Interface changes in a minibinder designed against a RelE family toxin

The starting design is a 71-residue minibinder that sets a helix, two strands and a loop against its target, a type II toxin-antitoxin system RelE family toxin from Enterobacterales.

Target sequence: MKLLFQETKSFEEDLRKLPEKLKEKVINSINEQSLSFAEKQIANSKKIKRLAQSNHCLNSESSLYELKVDLKTRVILSIDDDPLFGQVIFTLYRVVSPKDFQVALKNISEALYQRSKN

Starting design: MISIEEFLERIGGPPSAFDGEILRRLAAAAEKNEVEAVGLDEDYILVEVRFRDREGFPRRRRYLFKLVELQ

Predicted complex (target, then binder):
Amino acid sequence: MKLLFQETKSFEEDLRKLPEKLKEKVINSINEQSLSFAEKQIANSKKIKRLAQSNHCLNSESSLYELKVDLKTRVILSIDDDPLFGQVIFTLYRVVSPKDFQVALKNISEALYQRSKN
Amino acid sequence: MISIEEFLERIGGPPSAFDGEILRRLAAAAEKNEVEAVGLDEDYILVEVRFRDREGFPRRRRYLFKLVELQ
């Protein structure tokens, strides 16, 4: 099984604003948790949690997850299976503080909903 | 909308112009999931695979293939 990472422009901008040491910590956390998730079909890590799709996205193309890097740092990402190429695709949307998390999540969810309507 | 079988017939060209790995993967996916193909124009076919993700939710994934003309 292959892992594929896709970075959004917003994620790159968020990452660029971080101190170098925190940037490394974010990248390492993503690599570690993605490998663990891909090897086991388990979203019950203490650091990675599936976000509720309670809104209106019954069948969105992506499932959103929160990755807890530390007390002050969260990553919003999606995890999608690629049944044709046998890959797991991690789309990295944002790196935010907990106080900014809900706004960031709302913006991502809205963008994904608009895309699914097309 | 065409079936996976019709799609495979349309792309059955010389082996060098089409990756046999892709054919194998399409056949395997069709055994486990719903696979449909739609021609967009003469050169492109959109393939959609509908499946359930790791947590059991219905998902779809779309692939765009460019058909290469044979010489």

Residues belong to the binder unless labelled as the target's. I22, R25, L26, V49, F51, Y63 and F65 surround a hydrophobic target loop, P83, L84 and F85. R54, R60 and R61 form salt bridges with target D81, E61 and D82, respectively, while E55 and F57 meet target R50.

Nothing here is measured in a lab: structures and outcomes alike are computed predictions. Each step alters the template, meaning the best design so far.

1. With I11E/G20E/L67K, the modelled interaction gets stronger, and this becomes the template. None of these positions has a steady target contact before or after. Elsewhere, R10 now reaches target R115 and F65 reaches target F85. Charged side chains may suit these sites away from the interface, but the contacts do not directly explain the gain.

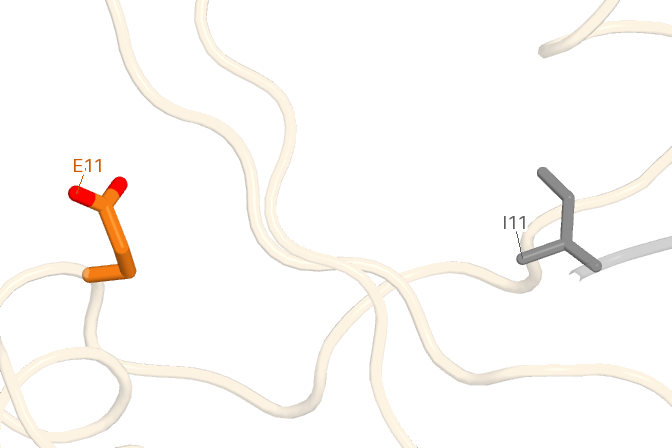
I11E, old binder overlaid on the new pose, with the old side chain gray and the new orange; target residues, otherwise blue, are too distant to appear. The close-ups each come from a single predicted structure, whose polar contacts are dashed; the text follows the consensus of the predictions, so the two can differ.

2. I22V/F51T/P58Q underperforms badly in silico, and the binder cannot be placed reliably. In the template, I22 lies against target F85 and F51 against target D81 and P83, while P58 only grazes the surface. Valine and threonine are smaller, so reduced coverage of the hydrophobic loop is a plausible cause.

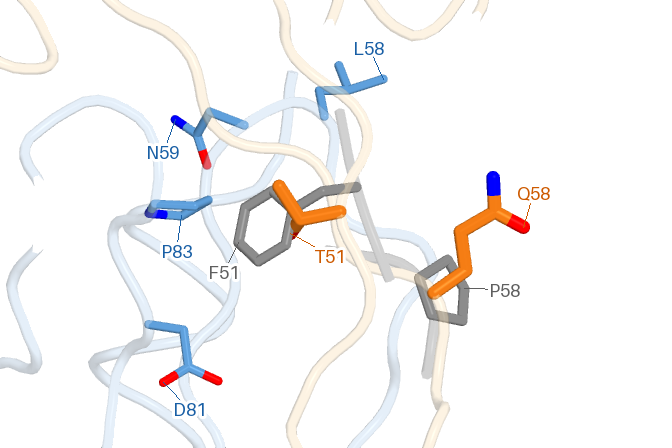
F51T and P58Q with target L58, N59, D81 and P83.

3. For I2E/R60V/F65L, predicted affinity is lower. V60 loses the arginine's contact with target N59 and its salt bridge to target E61, and L65 no longer reaches target L84 and F85. Position 2 has little contact to lose, though R10 also leaves target R115. These losses cannot be weighed separately.

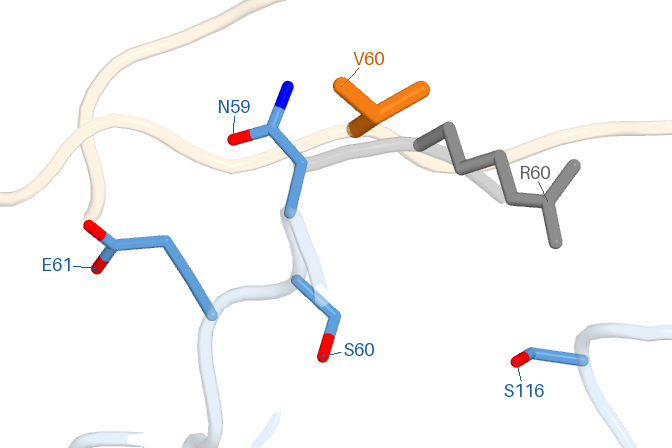
R60V beside target N59, S60, E61 and S116.

4. I2V/R60G/R62Q weakens the modelled interaction. The salt bridge to target E61 disappears again, along with R10's contact with target R115 and the faint contacts of I2 and R62 with target N118. Glycine favors strands poorly, so it may also loosen the third strand.

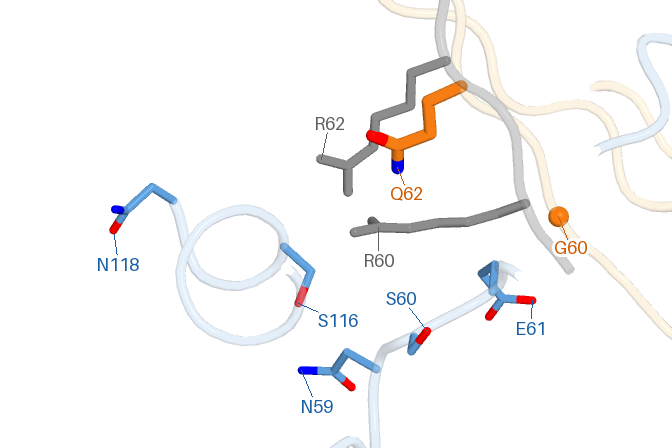
R60G and R62Q near target N59, E61 and N118.

5. A29G/F51L/R59F gives much lower predicted affinity and no dependable binding arrangement. The changes remove the aromatic ring resting on target D81 and P83 and the arginine that hydrogen-bonds to target S63. Glycine may additionally destabilize the second helix near target L84.

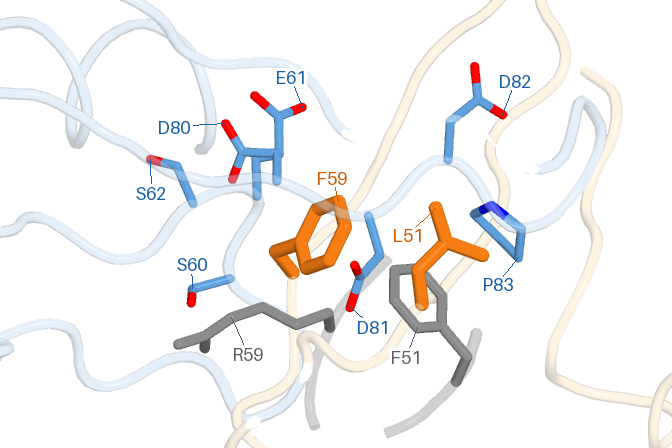
R59F and F51L, overlaid on the earlier pose, with target S60 to S62 and D80 to P83.

6. Under F51L/R54N/E55M, the modelled interaction gets far weaker and the placement becomes uncertain. The template's R54 touches target F37, hydrogen-bonds to target Q41 and pairs with target D81, while E55 pairs with target R50. Neutral replacements can keep neither salt bridge, probably compounding the loss of the F51 ring.

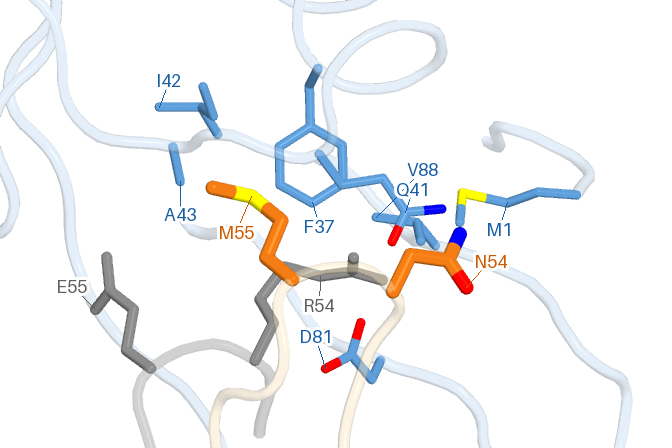
R54N and E55M, overlaid on the earlier pose, with target F37, Q41, A43 and D81.

7. R50Q/R54S/E55K underperforms by a wide margin in silico, yielding no trustworthy complex. F51 is intact here and binder R50 only brushes target N59, which points toward the two loop changes. Serine lacks arginine's reach and charge for target D81, and lysine would put a positive charge beside target R50.

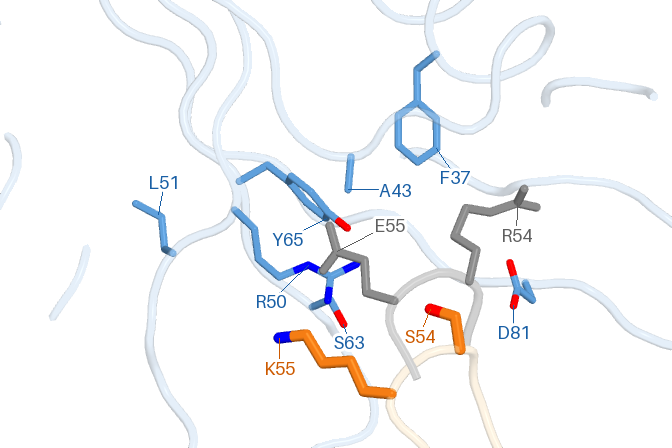
R54S and E55K with target F37, R50, Y65 and D81.

8. Predicted affinity falls sharply with R25P/D53M/R54K, and the pose is unresolved. Proline removes R25's hydrogen bond to the target L84 backbone and may distort the helix. D53 has only marginal contacts. Lysine keeps the charge at 54 but offers fewer hydrogen bonds; alongside the proline, its own effect is unclear.

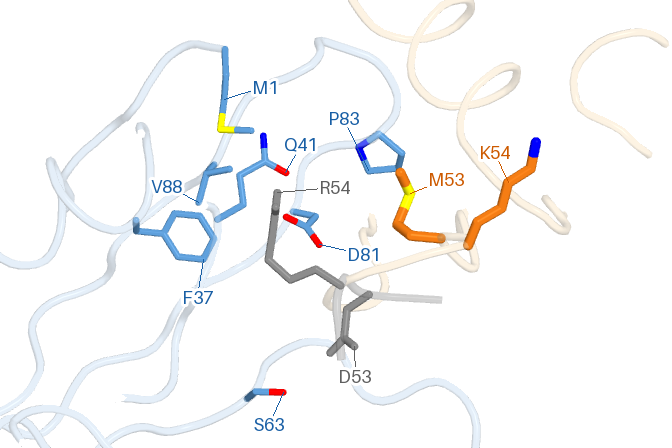
R54K and D53M, overlaid on the earlier pose, with target F37, Q41, S63 and D81.

9. R10Y/A29L/R59N outperforms the template in silico and replaces it. Y10 lies against target L58 and N59 and hydrogen-bonds to the latter, while L29 reaches target P83 and L84, where alanine makes scant contact. Binder N59 trades a hydrogen bond to target S63 for one to the target E61 backbone. Removing the arginines at 10 and 59 plausibly relieves repulsion from target R115 and R50, respectively. F7 also joins the patch at target L58, although R25 and F65 lose target F85 and V49 recedes from target P83.

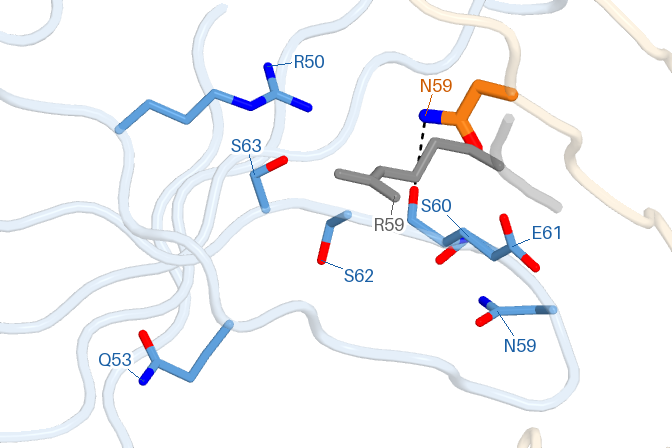
R59N with target R50, E61, S62 and S63.

10. Y10N/D53H/E55Y makes the modelled interaction much weaker, with no convincing fit. In this template both D53 and E55 form salt bridges with target R50, so the changes strip out both of its acidic partners. Asparagine also gives up the ring covering target L58 and N59.

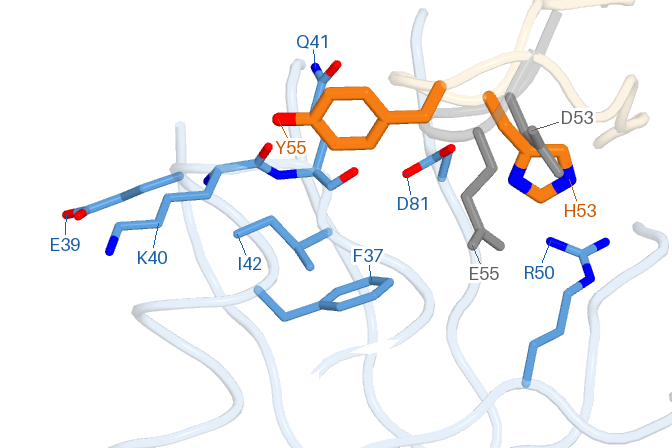
E55Y and D53H, overlaid on the earlier pose, with target F37, Q41, R50 and D81.

11. With L29F/V49I/E55K, predicted affinity is far lower. F29 still contacts target P83 and L84, and I49 reaches target P83, but K55 faces target R50 with a like charge in place of a salt bridge. The binder shifts: F7 and Y10 leave target L58, while E11 gains a salt bridge to target R115. Charge reversal is the likeliest cause, though the added bulk could contribute.

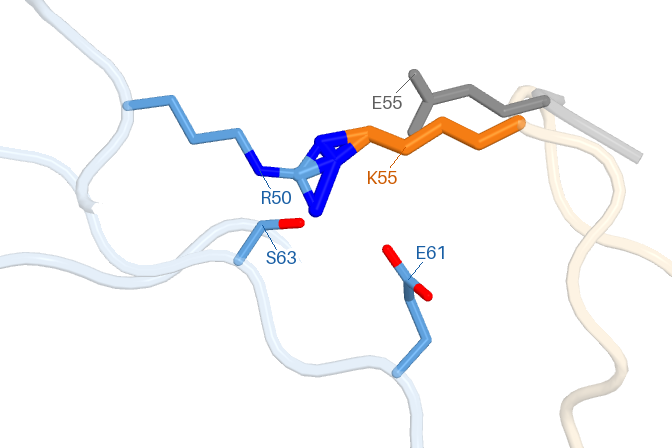
E55K, old binder overlaid on the new pose, with target R50, E61 and S63.

12. R54L/F57G/R62L underperforms severely in silico and cannot be positioned with confidence. R54 ties the template to target A38, Q41 and D81, F57 rests against target R50, and R62 hydrogen-bonds to the backbone of target L58 and N59. Leucine side chains cannot donate hydrogen bonds and glycine offers no packing surface, so several anchors probably fail together.

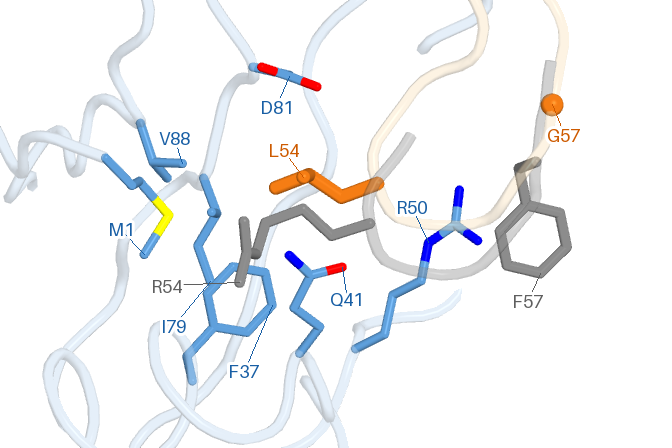
R54L and F57G with target F37, Q41, R50 and D81.

13. After I22S/R54N/R61I, the modelled interaction is much weaker and the binder adopts a different pose. S22 still touches target F85, but N54 has no lasting contact. I61 sits against target D82 and L84 without the former salt bridge, suggesting that packing alone is a poor match for this acidic site.

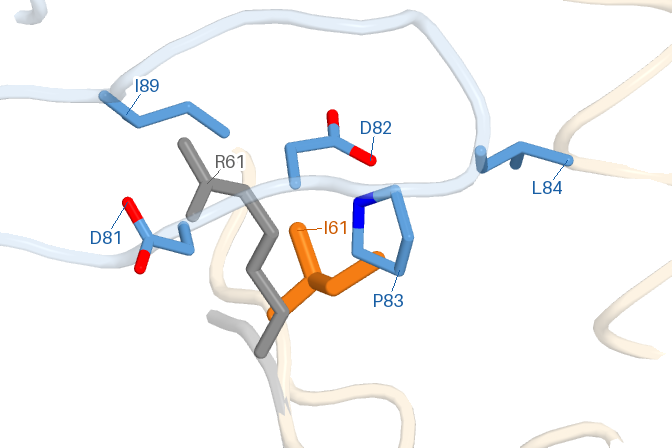
R61I, old binder overlaid on the new pose, with target D81 to L84 and I89.

14. E11L/I22F/R62N lowers predicted affinity greatly and leaves the pose in doubt. E11 only skims target N59. Phenylalanine may be too bulky where I22 meets target F85, and the shorter asparagine may disturb the hydrogen bonds that R62 makes along target L58 and N59.

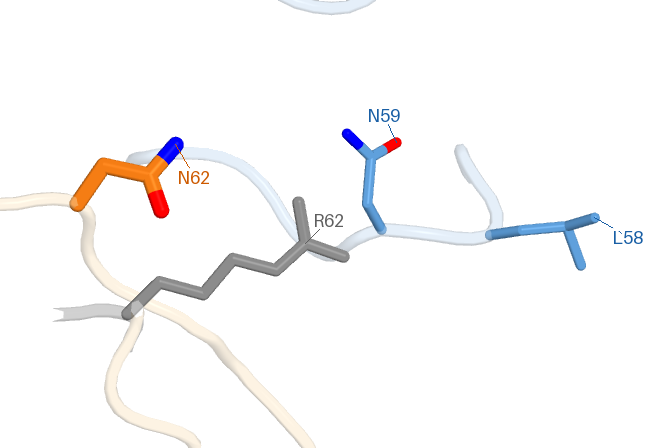
R62N beside target L58 and N59.

15. E6M/F7M/R60L falls far short of the template in silico, without a reliable placement. E6 is peripheral, but F7 covers target L58 and N59, and R60 both pairs with target E61 and hydrogen-bonds to the backbone of target C57 and L58. Losing the ring, those polar contacts or both could account for the drop.

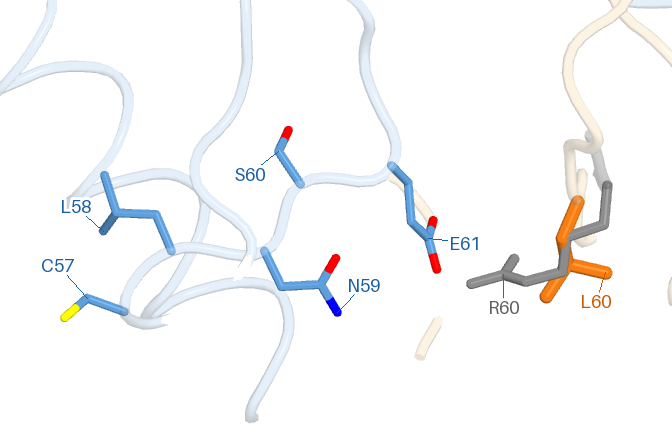
R60L with target C57 through E61.

16. For S16P/N33W/R60V, predicted affinity is higher, and all three changes carry forward. Positions 16 and 33 stay off the interface. V60 rests against target E61 and pairs with it backbone to backbone, while R62 takes over the salt bridge. E6 gains contact with target L58, and Y10 loses its hydrogen bond to target N59. R60V also appears in step 3, with different companions and no replacement salt bridge. Strand-favoring valine may therefore pay off only when its surroundings compensate, though its effect is never isolated.

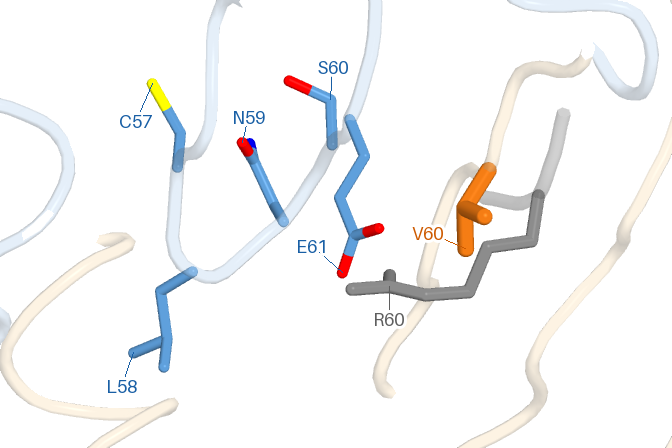
R60V with target C57 through E61.

17. The modelled interaction gets far weaker with F51L/V60L/Y63S, and no clear pose emerges. Y63 spans target D82, L84 and F85, hydrogen-bonding to the first and to the backbone of the second, which is probably beyond serine's reach. The F51 ring goes too, and leucine at 60 favors a strand less than valine does.

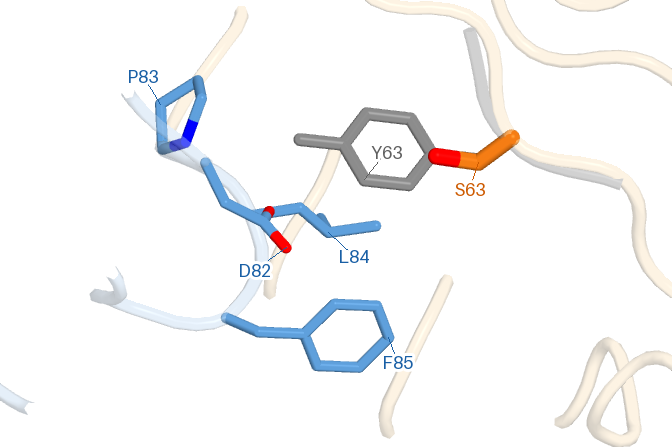
Y63S, overlaid on the earlier pose, with target D82 through F85.

18. E11K/R25L/R61A underperforms heavily in silico, leaving the complex ill defined. Each change replaces a polar partner: E11 hydrogen-bonds to target N59, R25 to the target L84 backbone, and R61 pairs with target D82. As in step 13, losing that salt bridge may be part of the cause.

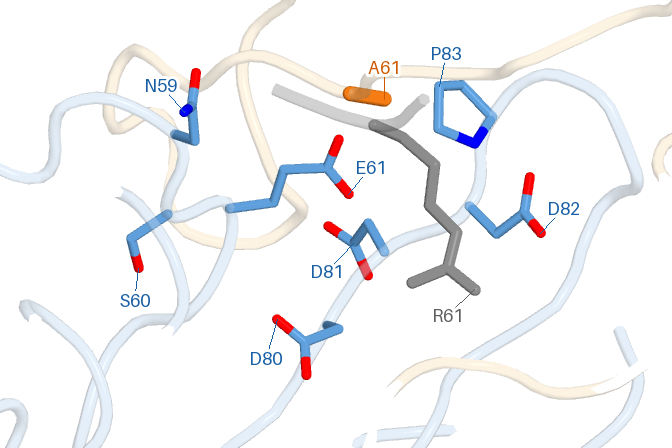
R61A with target N59 to E61 and D80 to P83.

The best design overall comes from step 16 and far outperforms the start in silico, with a confidently predicted interface. It carries R10Y/I11E/S16P/G20E/A29L/N33W/R59N/R60V/L67K.

Final design: MISIEEFLEYEGGPPPAFDEEILRRLAALAEKWEVEAVGLDEDYILVEVRFRDREGFPNVRRYLFKKVELQ

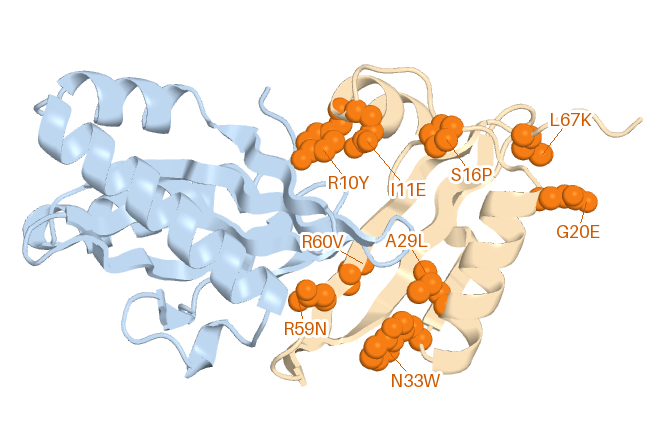
The final complex, target pale blue and binder pale orange, with side chains that differ from the start as orange spheres.

The predictions favor a snug hydrophobic cover over target P83, L84 and F85: aliphatic I22, L26 and L29, aromatic F51, Y63 and F65, and backbone-directed hydrogen bonds from R25 and Y63. Around it they favor complementary charges, with R61 at target D82, R62 at target E61, and acidic D53 and E55 at target R50, which F57 also covers. Position 54 appears to want arginine's length and polarity near target F37 and Q41. Aromatic F7 and Y10 extend the interface onto target L58 and N59, while a neutral N59 and a strand-forming V60 on the binder follow the adjoining target strand.

The predictions disfavor shrinking F51 or Y63, replacing R54 or R61, placing positive charge near target R50, leaving target E61 without a basic partner, and putting glycine or proline into interface helices and strands. Since every step combines changes, these preferences are inferences, best supported at positions 51, 54 and 55, where every variant tried has much lower predicted affinity.